The target was an Lrp/AsnC family transcriptional regulator from Burkholderiales.

Target sequence: MKTGTLDRIDQCILAELQADAGLQNQTLAERVNLSPSACLKRVQRLRRAGVIREEVAILDAARVGFPVLVISRVSLRSTTREAIQAFERKVHALPQVLQCHCVAGETDFVLVICARSLPEYQAFAQEQLGDALELENYSSDIVLSTTKFTTRLPLDS

Starting minibinder sequence: RHFNSKEEITREIRKLLEQLDVAVAESGDPRAAMHLEGIKEMFEAPNPQLRLTYDFADQLLRYLNQ

Folding the sequences together gives this model.
């Protein structure tokens, strides 16, 4: 339990940072009733412990040339440890794959894949999902609308 | 849905595309129009993935008809 139990102030800091990661430390400290130095120490600890995993910009995919999203469901021909690890290594190296989840359902994995066009997705699926990974099968669903996307966890619920 | 031949699935894709021309125009949805254009490009490719093309066309039409 490296981070231990997050106390109330830690939770408030995390809630503020999830809303605006660019918040200046002095403003954050005022909001959580700490001195700037005490607040900074807490934030640094949360980063070192990995509670704050990454701080990155979130882009509008369509505006930067990736208007196509596809959810793919994949079943492996073999479910040995070696086959699963080979699949995971291959997918990890594919920049078009934005998410890959091992699931407890009818298929083995669920992937979120971006593309510049549907023909580009078709080529990707043929080359990387069909031919390269010896899959038993895969299915693809176009994302027709993303009605909600957030990384914000409901810490104060 | 299973298909017995390339001719059958090709015929069904054409039927879906005809329906999609109307449904997309009526929707006024620019994202639906973009997807329909992409599906047509997939279908017109030299070696189309007919099952994938059918699935995408069917998915888009179902979405627009709800």

All structures and binding effects described here were inferred by computation, not observed in experiments.

Replacing binder His35 with Tyr left a stronger predicted binder. On the binder's second helix, histidine had packed only against target Ile142. Tyrosine also reached target Leu118, Val143 and Leu144 and hydrogen-bonded to the Val143 backbone, so its longer ring probably covered this nonpolar patch better. The mutant became the template, the best design so far and the basis for further replacements.

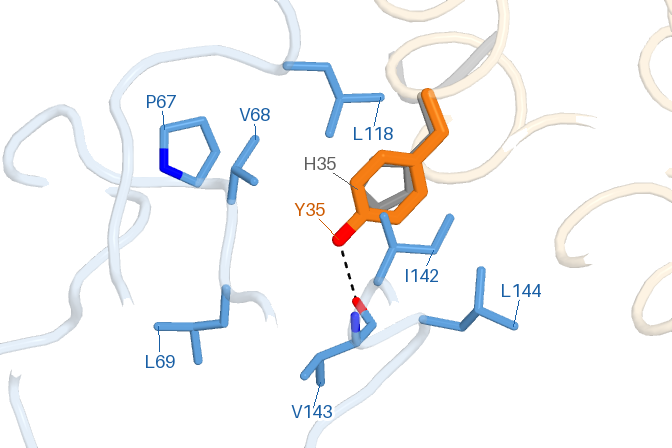
His35 to Tyr, with the old side chain gray, the new one orange and target residues, including Leu118, Ile142, Val143 and Leu144, blue. Only one of the repeated predictions is pictured each time, with dashes for its possible hydrogen bonds; some don't hold up in repeat predictions, and the text doesn't count them.

For Met42 to Asn together with Phe56 to Thr, the prediction was weakened binding relative to the template. Asn42 hydrogen-bonded to target Gln122 but lost target Leu118. On the third helix, Phe56 had touched target Val70, Leu118, Tyr121, Ser140 and Ile142, whereas threonine kept only Ile142. Reduced hydrophobic packing was the likely cost, though neither replacement was tested alone.

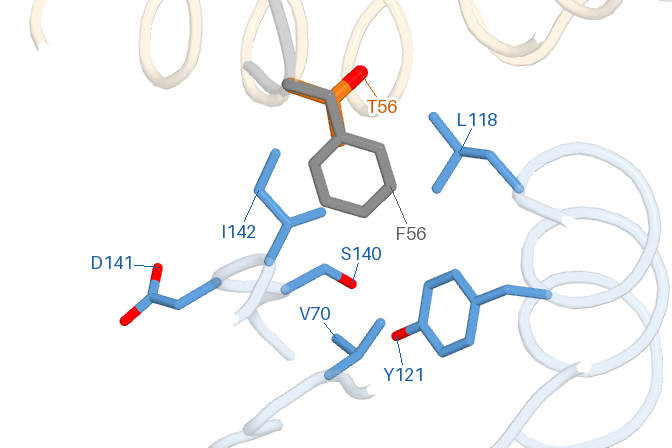
Phe56 to Thr, with target Val70, Leu118, Tyr121 and Ile142.

The mutant combining Glu41 to Val and Leu60 to Phe was predicted to bind far less tightly than the template. Position 41 still rested against target Pro119, and position 60 still only grazed target Leu144. The backbone of binder Gln49 lost its hydrogen bond to target Gln122, but the contacts did not fully explain so large a drop.

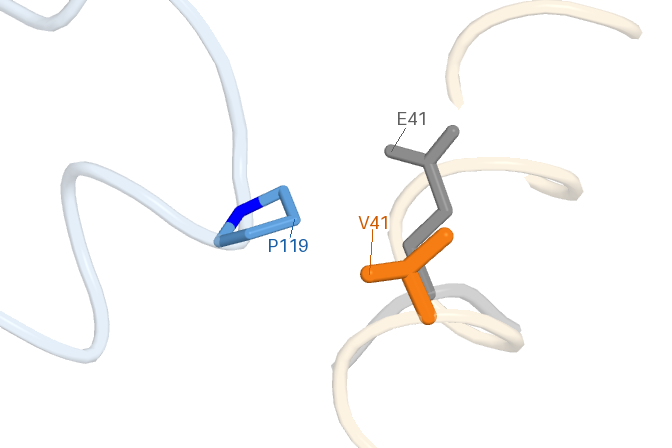
Glu41 to Val, beside target Pro119.

The binder bearing Met42 to Val engaged the target far less tightly than the template in the model. Valine retained methionine's neighbors, target Leu118, Pro119 and Gln122, yet binder Gln49 lost its backbone hydrogen bond to Gln122 and binder Leu52 parted from target Tyr121. A short, branched side chain may have changed how the second helix was seated.

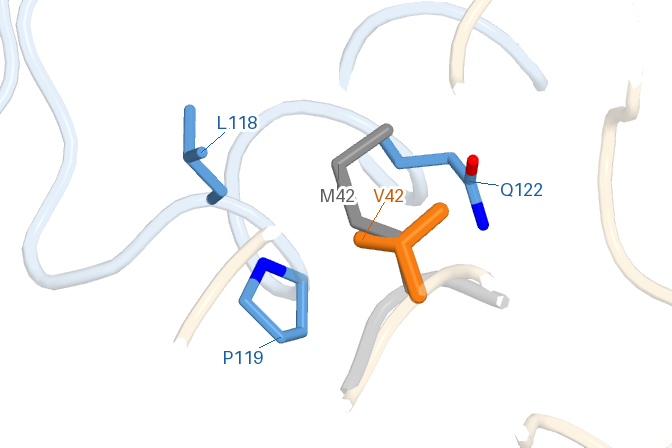
Met42 to Val, with target Leu118, Pro119 and Gln122.

With Gln49 to Leu included, the binder was expected to outbind the template. This loop residue gave up a side-chain hydrogen bond to the backbone of target Gln122 but kept the one from its own backbone, and its packing spread from target Gln122 and Gln126 to Ala125. The backbone of binder Asn47 also gained a hydrogen bond to target Gln126. Leucine apparently suited this face of the target helix, and it joined Tyr35 in the template.

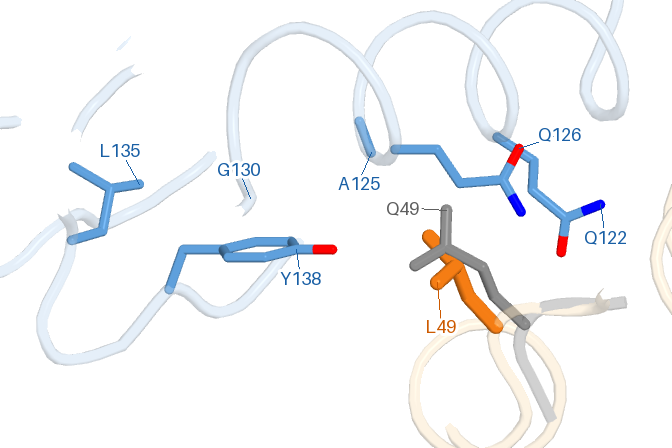
Gln49 to Leu, with target Gln122, Ala125 and Gln126.

Phe56 to Pro left a far weaker predicted binder. The ring had spanned target Val70, Leu118, Tyr121 and Ser140 through Ile142, while the mutant could not be placed reliably on the target. Proline removed that ring and, lacking a backbone amide hydrogen, probably disrupted the third helix too.

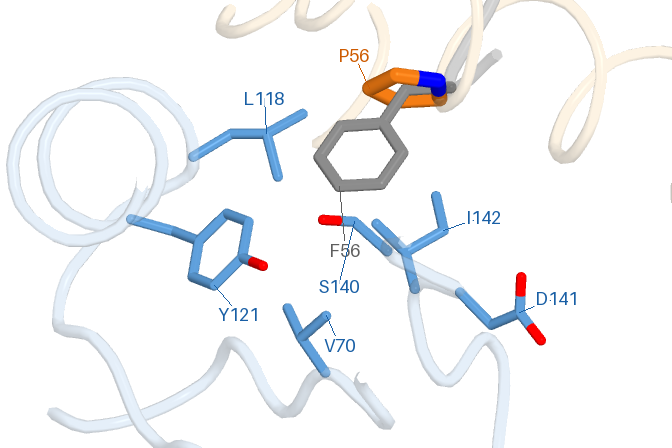
Phe56 to Pro, with target Val70, Leu118, Tyr121 and Ile142.

For Tyr35 to Ile, computed binding was about unchanged from the template. Isoleucine touched only target Ile142, giving up Leu118, Leu144 and the hydrogen bond to the Val143 backbone. Binder Arg31 bonded to that backbone instead, perhaps compensating. The template kept Tyr35.

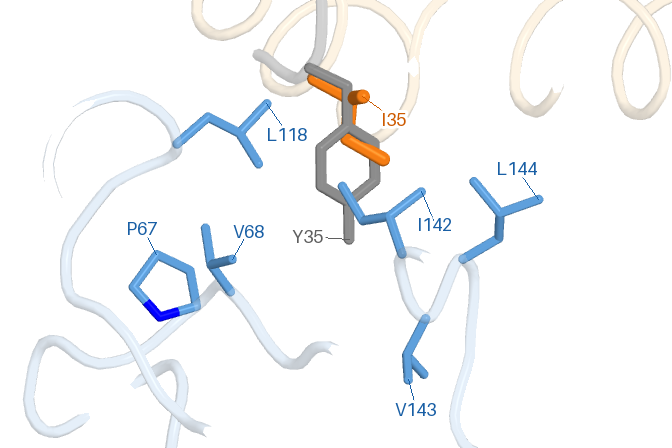
Tyr35 to Ile, with target Leu118, Ile142, Val143 and Leu144.

The Leu52 to Gln mutant was predicted to bind far less tightly than the template. Leucine, on the third helix, had lain against target Tyr121 and Gln122. Glutamine kept Tyr121 and hydrogen-bonded to target Ser140, but binder Leu49 lost target Ala125 and binder Phe56 lost target Val70. The new bond seemingly could not repay looser packing and the cost of burying a polar amide.

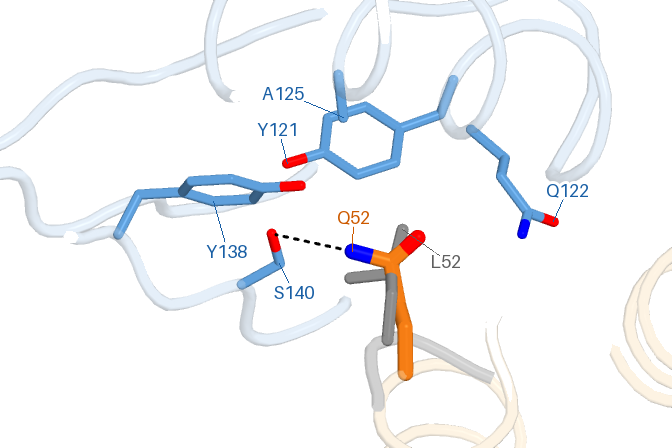
Leu52 to Gln, with target Tyr121, Gln122 and Ser140.

The binder bearing Met42 to Trp and Gln59 to Leu was modelled as engaging the target far less tightly than the template. No trustworthy bound arrangement emerged. Tryptophan may have crowded methionine's site by target Leu118, Pro119 and Gln122, while leucine could not reproduce glutamine's hydrogen bonds to target Asp141 and the backbones of Ser140 and Ile142. Either or both could have been responsible.

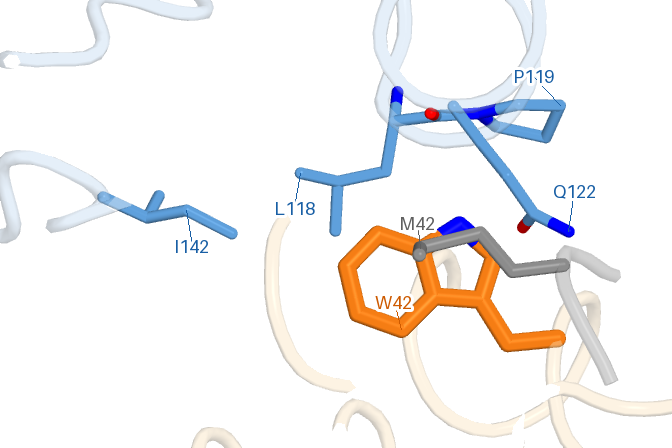
Met42 to Trp, with target Leu118, Pro119 and Gln122.

With Leu49 to Pro included, the binder was expected to underperform the template. Proline still touched target Gln122 but lost Ala125 and Gln126, along with the backbone hydrogen bond to Gln122, plausibly because its nitrogen cannot donate one. Binder Met42 and Asn47 also lost their backbone bonds to the target.

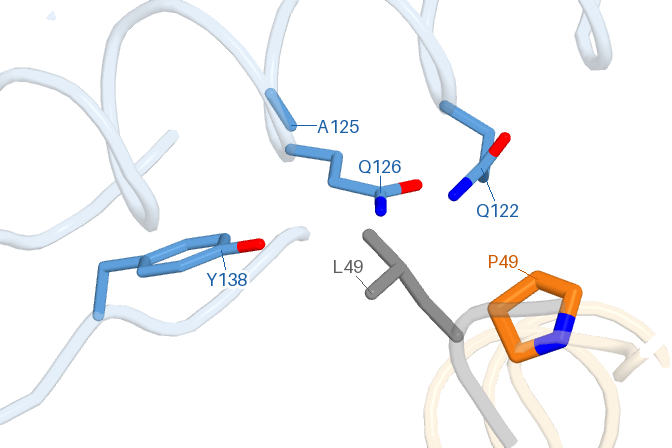
Leu49 to Pro, with target Gln122, Ala125 and Gln126.

Arg31 to Glu left a roughly equally good binder by prediction. Arginine, on the second helix, had hydrogen-bonded to the backbones of target Pro67 and Leu144, whereas glutamate merely brushed Leu144. Those bonds appeared to contribute little, perhaps because water could replace them. The template retained Arg31.

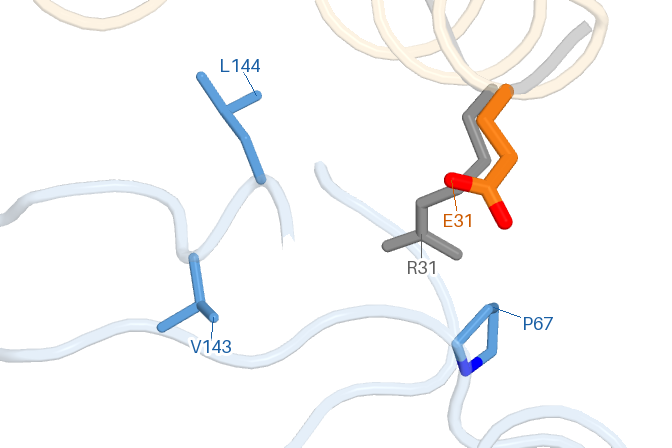
Arg31 to Glu, with target Pro67, Val143 and Leu144.

For Leu52 to Phe, the prediction was greatly weakened binding relative to the template. The ring kept target Gln122 and reached Ala125 and Tyr138, but left Tyr121. Binder Met42, Asn47 and Leu49 all lost their backbone hydrogen bonds to the target, suggesting that the extra bulk displaced the neighboring binder loop.

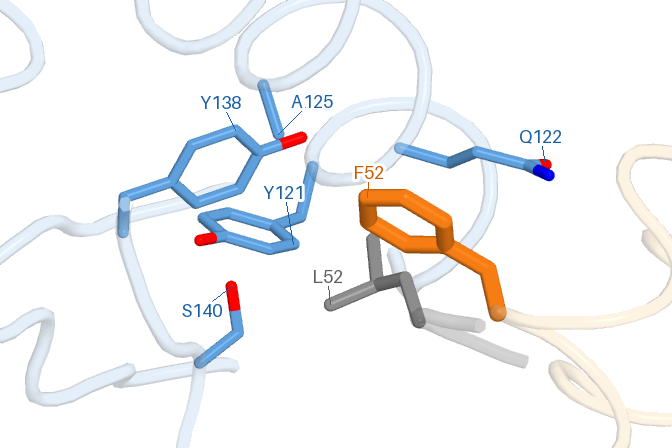
Leu52 to Phe, with target Tyr121, Gln122, Ala125 and Tyr138.

The Glu18 to Ala mutant was computed to bind about as tightly as the template. On the binder's first helix, neither residue made lasting contact with the target, which probably explained the indifference. The replacement was not carried forward.

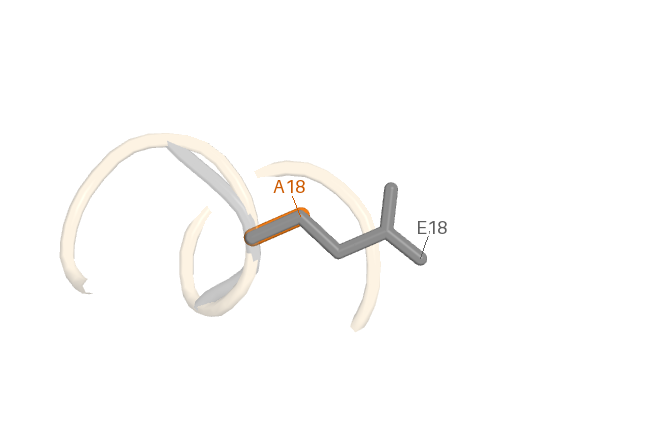
Glu18 to Ala, with no target residue near enough to draw.

The binder bearing Gly38 to Glu and Thr53 to Val was predicted to engage the target more tightly than the template. Glycine, on the second helix, had scarcely reached target Leu118 and Pro119. Glutamate packed against both and Ser117, and hydrogen-bonded to the Leu118 backbone, as suits a carboxylate near the start of a helix. Binder Ile39 also gained target Leu118, although binder Tyr35 and Arg31 lost their bonds to target Val143 and Leu144, respectively. Position 53 only skimmed target Gln122 before and after. The contacts pointed toward Glu38, but no mutant isolated it, and both replacements entered the template.

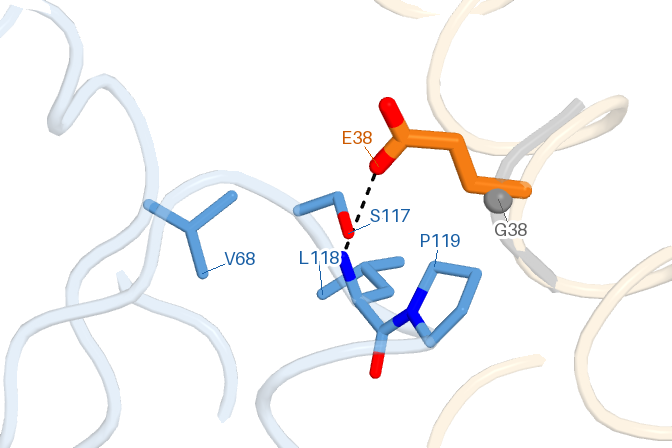
Gly38 to Glu, with target Ser117, Leu118 and Pro119.

With Tyr35 to Leu included, the binder was expected to track the template closely. Leucine kept target Leu118 and let go of Ile142 and Leu144. Together with the isoleucine result, this suggested that hydrophobic character mattered more here than tyrosine's ring or hydroxyl. Tyr35 stayed.

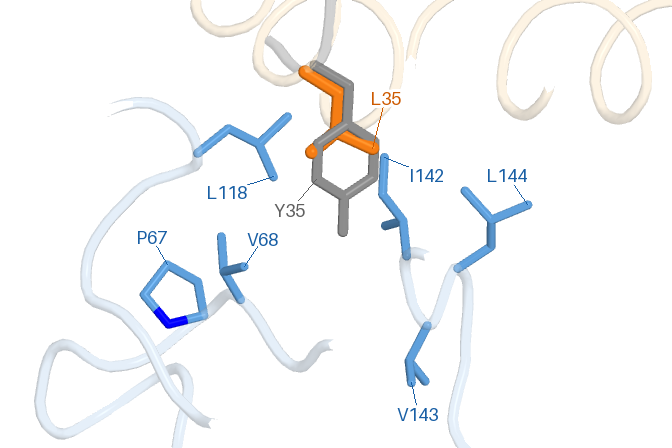
Tyr35 to Leu, with target Leu118, Ile142 and Leu144.

Met42 to Val, repeated on the updated template, left a far weaker predicted binder. Valine again touched target Leu118, Pro119 and Gln122, but the backbone hydrogen bonds from binder positions 42 and 47 disappeared, and binder Phe56 lost target Val70. Methionine's length and flexibility probably helped the surrounding interface fit.

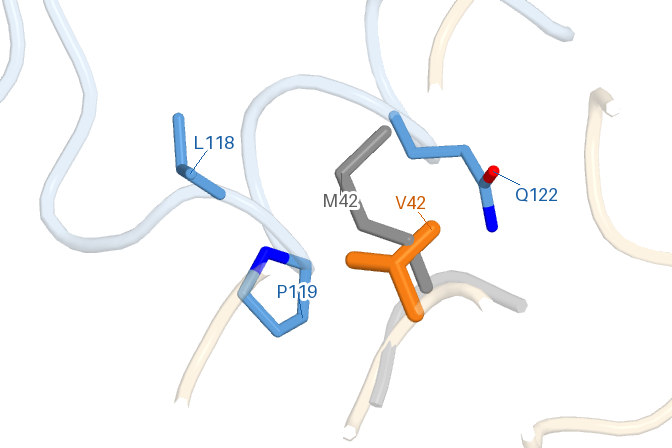
Met42 to Val, beside target Leu118, Pro119 and Gln122.

The best design carried His35 to Tyr, Gly38 to Glu, Gln49 to Leu and Thr53 to Val. It was predicted to bind far better than the starting design, with a confidently modelled interface.

Final sequence: RHFNSKEEITREIRKLLEQLDVAVAESGDPRAAMYLEEIKEMFEAPNPLLRLVYDFADQLLRYLNQ

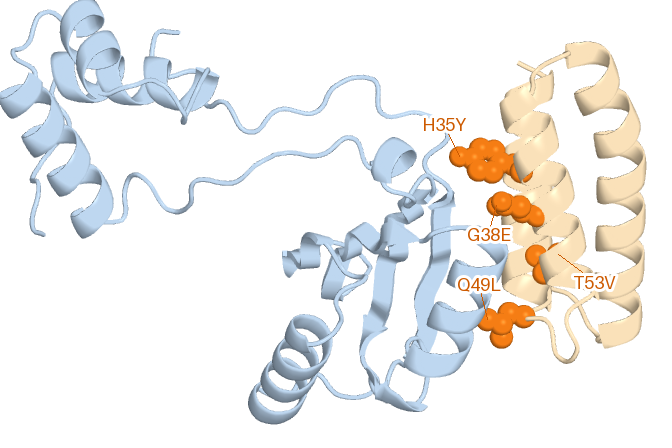
The final complex, with the target pale blue, the binder pale orange and side chains differing from the start as orange spheres.

Overall, the predictions favored a closely fitted hydrophobic surface over target Leu118, Tyr121, Gln122 and Ile142. On the binder, that meant flexible methionine at 42, leucine at 49 and 52, and a sizable hydrophobic residue at 35, where tyrosine, isoleucine and leucine fared alike. Phenylalanine at 56 also appeared central, though it was challenged only by proline or within a paired replacement.

Around that core, the favored design hydrogen-bonded through Glu38 to the target Leu118 backbone, through Gln59 to the target strand from Ser140 to Ile142, and through its own backbone at 42, 47 and 49 to target Gln122 and Gln126. The separate contributions of Glu38 and Gln59 remained uncertain, and binder positions 18 and 31 tolerated the replacements tried. The predictions disfavored valine at 42, a polar or bulkier residue at 52, proline at 49 or 56, and the pairing of Val41 with Phe60.